# Refining a Minibinder Against Acyloxyacyl Hydrolase

The starting design is a 64-residue minibinder whose two helices, joined by a loop, lie against an acyloxyacyl hydrolase from Gammaproteobacteria.

Target sequence: MPVIGFPRHAVSFGLVPSVLACLLAPGPSVADDWELQSLSLRARVSEKTLLGEEAPEDFKEYDLSANVGLPWERYAASGWGVGTRVMASAGLLRGAGENALVVSAIPELTLGSEDGRFLLDLGAGGVLISRHRFGEQDFGGPFQFALTLGVRVPLYRRLGVGYRFLHYSDAGVNGPDTTGADFHMIEFSYR

Starting binder sequence: MSEEEKEKKRKRKLRIIVENIEFYMFMFIYKDFFPEAISDEEAKRLFNINLESFEERMERVLNE

Predicted structure:
């Protein structure tokens, strides 16, 4: 890598399609063990940022997610334990008068009740955004890394309500001047 | 430096650190579960790019 320059699109040409294909295309034996655990809808509910810098434009995001359980899990007799899942999402990102489609796949570690009523989840994964400039903000490219933390509690029957923190960034891989975004979201789930 | 400027500086430092954690978690998952998707050479190059960018971004914040 040159000392004074960063290669443009170095992440997007080889890594992005390979990562998403691997994360989204289960093998035959893994696909037989995967289980749809819940669906979620979520929306940003605060214009404040927690981990991001001040951005020139506020962002809004609305997502639909499918939460797909992976085979690794361990639950105690109490019904509480740890598991794994992939949170696959599609949504709309708005900022600076622009709209973008967002799709993501985020592997997660879960801690909660076996019936899915109470859940704490943490994950990191990849995101594709159909545009990466929103006013003065530049994400740096269409591929972004994601970090998320979520909490769910029961609301009524199979419905749950919770909070989700979601952060997108390229982690400076497309240069030192790119910026990400973070979101505080309310999340409604159906299990 | 004003209290507002100190808070902005703290937020920028925290963001840079968290974004590096985000990158490392992604790369760990990928190298462990999908090792053929990222060659060792490609992974080394991405870590070096991230490190250089982290150093530049952090230096900018510390020198403000």
């Amino acid at each position: 890598m040159p000392v004074i320059g960063f290669p443009r699109h170095a992440v997007s040409f080889g890594l992005v399609p390979s990562v998403l294909a691997c994360l989204l295309a289960p093998g035959p034996s893994v696909a037989d063990d995967w289980e749809l655990q819940s669906l979620s809808l979520r929306a940003r509910v605060s214009e404040k940022t927690l981990l991001g810098e001040e951005a020139p434009e506020d962002f809004k995001e609305y997502d639909l997610s499918a939460n797909v359980g992976l085979p690794w899990e361990r639950y105690a007799a109490s019904g509480w334990g740890v598991g794994t899942r992939v949170m696959a999402s599609a949504g709309l990102l708005r900022g600076a008068g622009e709209n973008a489609l967002v799709v993501s796949a985020i592997p997660e570690l879960t801690l909660g009740s076996e019936d899915g009523r109470f859940l704490l989840d943490l994950g990191a994964g990849g995101v594709l955004i159909s545009r990466h400039r929103f006013g003065e903000q530049d994400f740096g490219g269409p591929f972004q890394f994601a970090l998320t933390l979520g909490v769910r509690v029961p609301l009524y029957r199979r419905l749950g309500v919770g909070y989700r923190f979601l952060h997108y960034s390229d982690a400076g891989v497309n240069g030192p001047d790119t910026t990400g975004a973070d979101f505080h979201m309310i999340e409604f789930s159906y299990r | 430096m004003s209290e507002e400027e100190k808070e902005k500086k703290r937020k920028r430092k925290l963001r840079i650190i968290v974004e590096n954690i985000e990158f490392y978690m992604f790369m760990f998952i990928y190298k462990d579960f999908f090792p053929e998707a990222i060659s060792d050479e490609e992974a080394k190059r991405l870590f070096n790019i991230n490190l250089e960018s982290f150093e530049e971004r952090m230096e900018r914040v510390l020198n403000e």

Helix 1 runs from target L51 across a strand surface that includes F145 and L147. Along it, binder E22 hydrogen-bonds to target S169 and the L147 backbone. The binder's loop rests against target C22, while helix 2 follows the target loop from A171 to D177.

All structures here, and all judgments of whether binding rises, falls or holds, are computed rather than measured. Each variant is built on the best design so far, called the working design.

## E22->F + Y30->L + L46->I

As far as predicted binding goes, this combination is highly detrimental. Binder Y30 and L46 originally touch target V19 and L15, respectively, and the variant cannot be placed reliably. Phenylalanine cannot reproduce E22's side-chain hydrogen bonds, a plausible cost, though the substitutions are not separated.

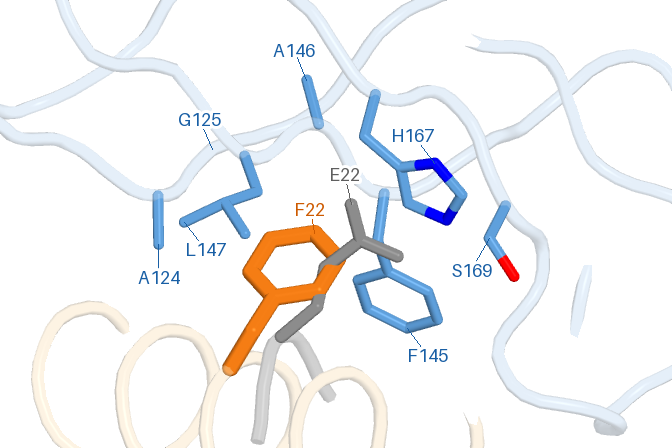
E22->F, with the old side chain gray, the new one orange, and target residues including F145, L147 and S169 blue. Only one of the repeated predictions is pictured each time, with dashes for its possible hydrogen bonds; the text follows the consensus of the predictions, so the two can differ.

## A37->Q + R60->L

With A37->Q + R60->L, the modelled association seems to deteriorate sharply, leaving no dependable pose. Binder R60 lies against target P176 and forms a salt bridge with D177, which leucine cannot do. Glutamine may also be too large where binder A37 meets target C22.

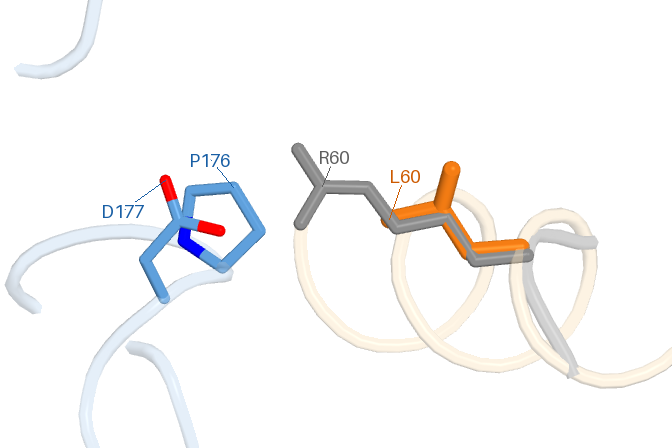
R60->L, overlaid on the earlier pose, beside target P176 and D177.

## E19->R + F23->K + I49->V

Here's the takeaway for this trio: predicted binding deteriorates greatly. In the working design, binder E19 hydrogen-bonds to target H167, binder F23 covers target F145 and A171, and binder I49 meets target V173. The variant's placement is uncertain, but reversing one charge and bringing another onto a nonpolar patch could both hurt.

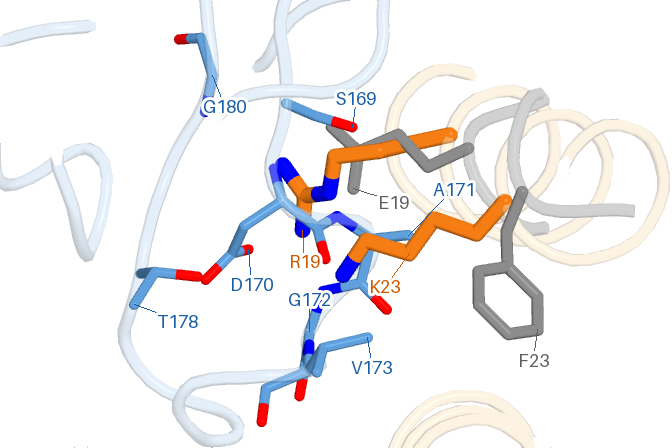
E19->R + F23->K, overlaid on the earlier pose, near target S169, D170 and A171.

## K13->L + F26->T

K13->L + F26->T versus the working design: predicted to be stronger. Binder position 13 makes no lasting contact with either side chain. Binder F26 spans target V19, G125, F143 and F145, whereas threonine keeps G125 and F145 and adds a hydrogen bond to the G125 backbone. Glycine leaves its backbone accessible, which may suit a small polar partner.

Elsewhere, binder R12 gains a salt bridge to target E53, while binder L14 leaves target L51. Both substitutions carry forward, with the credit unresolved.

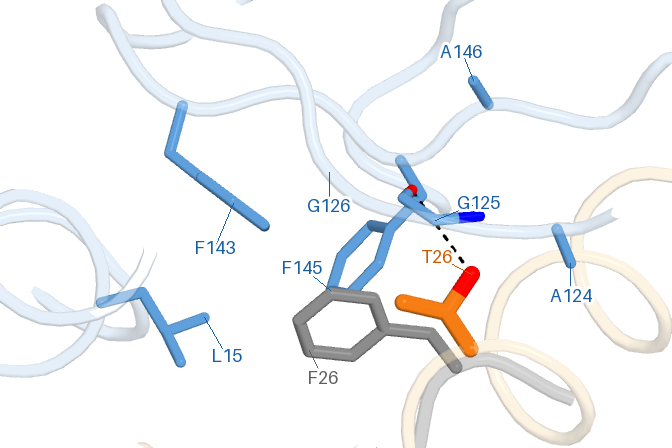
F26->T beside target G125, F143 and F145.

## F34->D + I38->V

Swapped into the working design, F34->D + I38->V severely impairs computed binding. In the binder's loop, F34 sits against target C22 and P107, and I38 against target L15. No trustworthy pose emerges for the variant. Burying aspartate among nonpolar neighbors is probably costly, and valine has less reach than isoleucine.

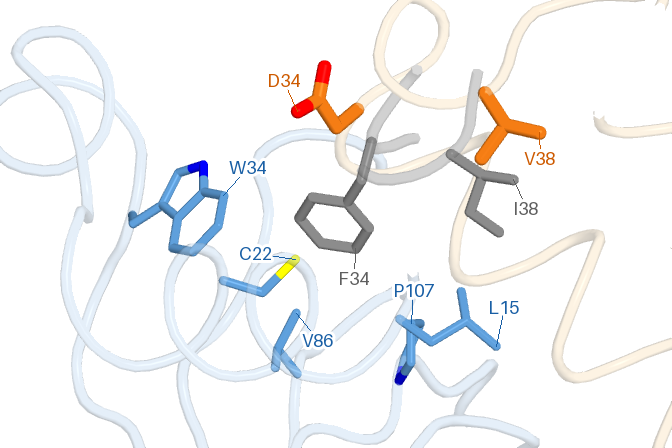
F34->D + I38->V, overlaid on the earlier pose, near target L15, C22 and P107.

## N20->S + N48->D + I49->F

For binding the target, this set is predicted to be strongly detrimental. Binder N20 and N48 have no stable target contacts, whereas I49 nestles among target P7, A10 and V173. A rigid ring might fit poorly there, although the variant has no reliable placement to show it.

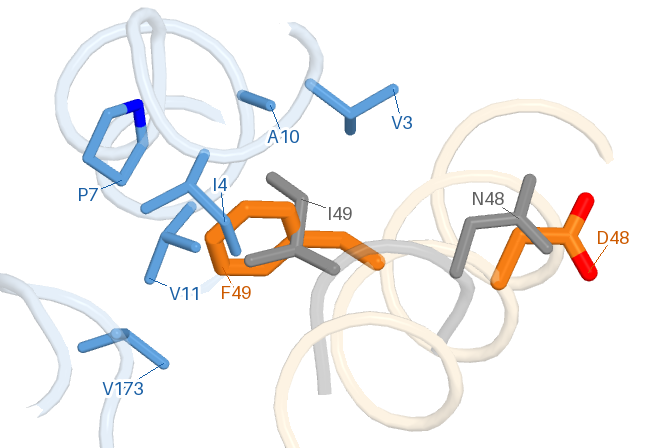
N48->D + I49->F near target P7, A10 and V173.

## N20->S + I49->F

With just N20->S + I49->F, the predicted association again seems to deteriorate steeply, and the pose remains unresolved. Keeping binder N48 offers no rescue, so the loss does not require the added negative charge. Suspicion falls mainly on binder position 49, the one that contacts the target.

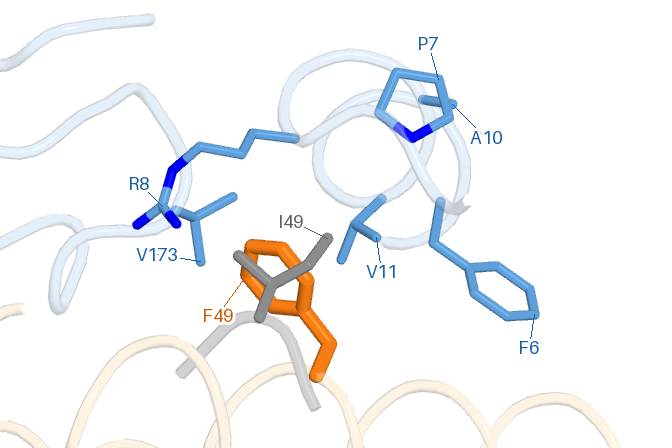
I49->F among target P7, A10, V11 and V173.

## N20->S + N48->D + E56->I

The takeaway for this variant: computed binding improves. Binder S20 and D48 make no persistent contact. Binder I56 keeps the glutamate's contact with target P176 but not F6, and a nonpolar side chain may suit the proline ring better.

Target H167 now hydrogen-bonds to binder E22 instead of E19. Binder L14 returns to target L51, and binder R12 loses its salt bridge. All three substitutions carry forward. Because N20->S is tolerated here, I49->F is the likelier cause of the preceding two losses.

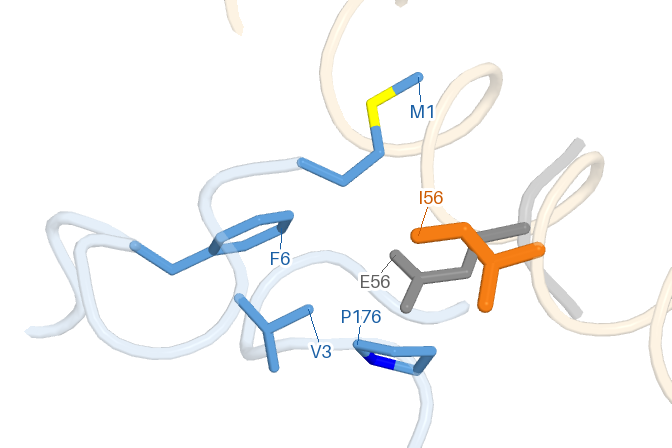
E56->I near target F6 and P176.

## R45->P + R57->K

Against the working design, R45->P + R57->K is modelled as stronger. Binder position 45 has no steady partner before or after. Binder K57 stays against target P176 but gives up arginine's hydrogen bonds to target G175, P176 and T178. Meanwhile, binder V18 replaces E19 against target H167.

These contacts do not readily explain the gain, and proline usually disfavors helices. Both substitutions enter the working design.

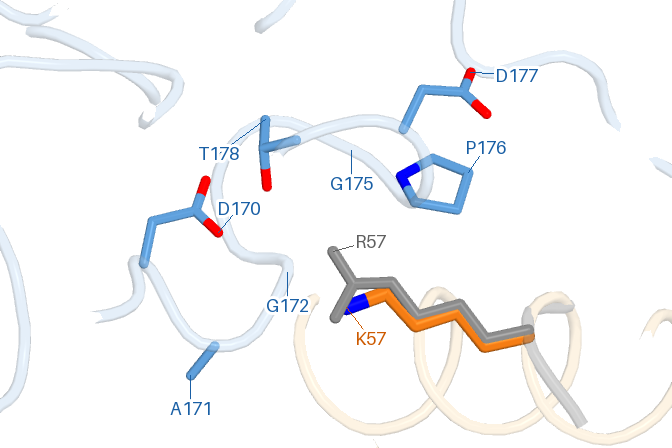
R57->K beside target G175, P176, D177 and T178.

## E22->F + Y30->I

Introduced into the working design, E22->F + Y30->I is expected to impair binding greatly. Binder Y30 by now hydrogen-bonds to the backbone of target A105 and G126, while binder E22 bonds to target L147, H167 and S169. Neither replacement has a polar group to continue this, and no convincing pose is found. E22->F again accompanies a large loss, though it is not isolated.

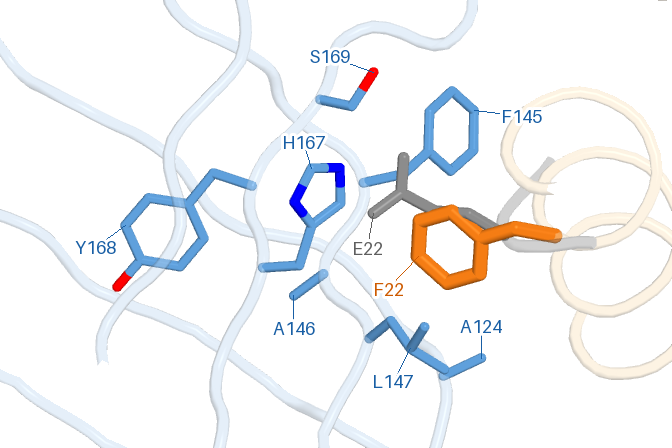
E22->F among target F145, L147, H167 and S169.

## I21->M + Y30->W + L46->F

Where predicted binding is concerned, these substitutions are very detrimental. Binder M21 loses isoleucine's contact with target L147. Binder W30 lacks tyrosine's hydrogen bonds and only grazes target residues such as V19 and P107. Binder F46 keeps target V173 and adds V11, G14 and L15, so broader contact at one position does not guarantee a better design.

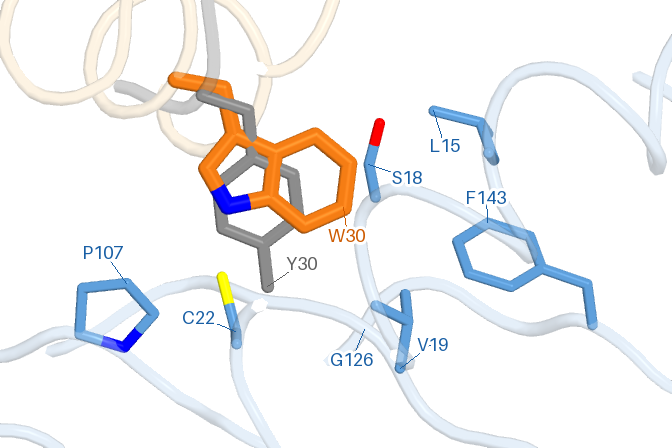
Y30->W near target S18, V19, C22, P107 and G126.

## E19->L + E52->R

With E19->L + E52->R, the computed association seems to fall off badly. Binder E19 lies against target S169, and binder E52 merely brushes target I4. Leucine may suit the polar serine poorly, and the pair makes the binder more positive, but without a credible pose the cause stays open.

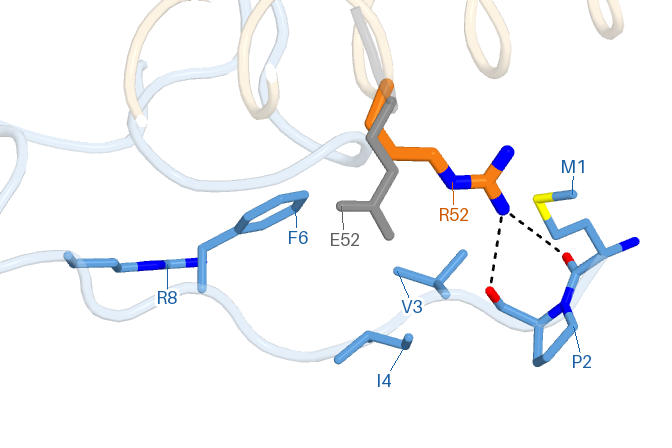
E52->R near target I4, F6 and R8.

## Y30->L + D48->N

Here's the takeaway for Y30->L + D48->N: predicted binding holds about steady. Binder L30 gives up tyrosine's hydrogen bonds but contacts target V19 and L23, while binder position 48 still has no regular partner. Nonpolar contact may compensate, so those bonds appear dispensable. This also points toward E22->F in the first variant, although the background differs. The working design keeps Y30 and D48.

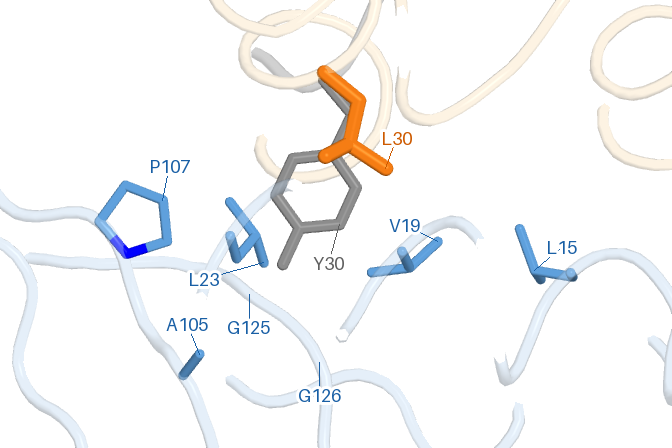
Y30->L near target V19, L23, A105 and G126.

## T26->L + Y30->I + N50->F

This variant versus the working design: far weaker in prediction, with no settled pose. All three replaced binder side chains hydrogen-bond to the target's backbone: T26 to G125, Y30 to A105 and G126, and N50 to A171. Since leucine is tolerated at position 30, the loss may reflect the other two substitutions or isoleucine's different branching.

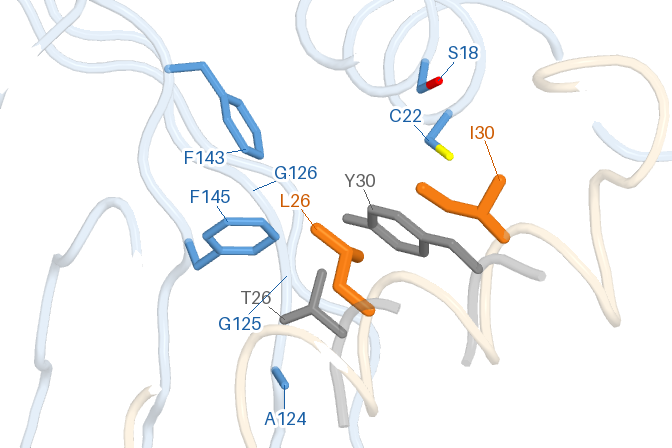
T26->L + Y30->I near target G125, G126 and F145.

## T26->F + Y30->S + L46->F

Swapped into the working design, this set greatly impairs modelled binding. Binder F26 regains target V19 and F143 but forfeits the hydrogen bond to G125, and binder S30 scarcely reaches target V19. Binder M27 and F34 lose target F145 and W34, respectively. Binder F46 again spreads onto target V11 and L15, which either fails to compensate or contributes to the loss.

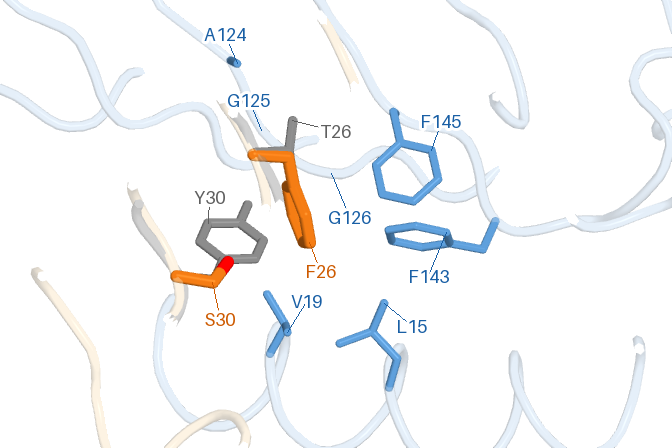
T26->F + Y30->S near target V19, G125, F143 and F145.

## The resulting design

The best design overall carries K13->L + N20->S + F26->T + R45->P + N48->D + E56->I + R57->K. It is predicted to bind far better than the start, and its interface is modelled with confidence.

Final binder sequence: MSEEEKEKKRKRLLRIIVESIEFYMTMFIYKDFFPEAISDEEAKPLFDINLESFEIKMERVLNE

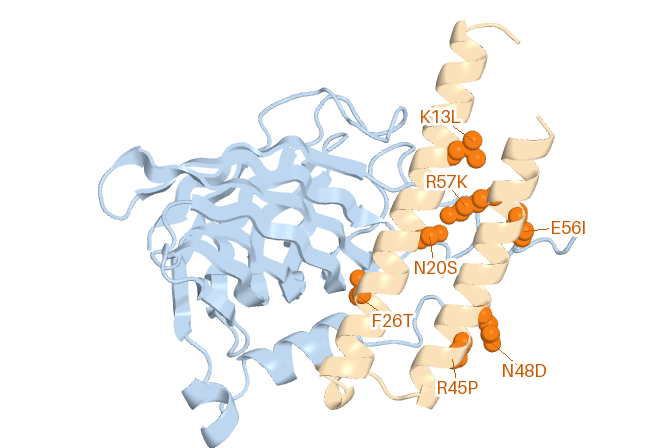
The whole final complex, with the target pale blue, the binder pale orange, and side chains that differ from the start as orange spheres.

## What this target wants from a binder

Because substitutions come in groups, preferences at single positions are inferences. On binder helix 1, the predictions favor glutamate at 22, bonding to target L147, H167 and S169, and a small hydroxyl-bearing threonine at 26, reaching the target G125 backbone. Nonpolar binder I21, F23 and M25 surround them. Position 30 accepts tyrosine or leucine, whereas variants carrying tryptophan, isoleucine or serine fare poorly.

In the binder's loop and helix 2, the predictions favor hydrophobic F34 and I38, aliphatic L46 and I49, and N50 bonding to the target backbone. Binder I56, K57 and R60 gather around target P176, with the arginine pairing with target D177.

The predictions argue against replacing binder E19, E22, N50 or R60 with nonpolar residues, placing charges at 23 or 34, or putting phenylalanine at 46 or 49.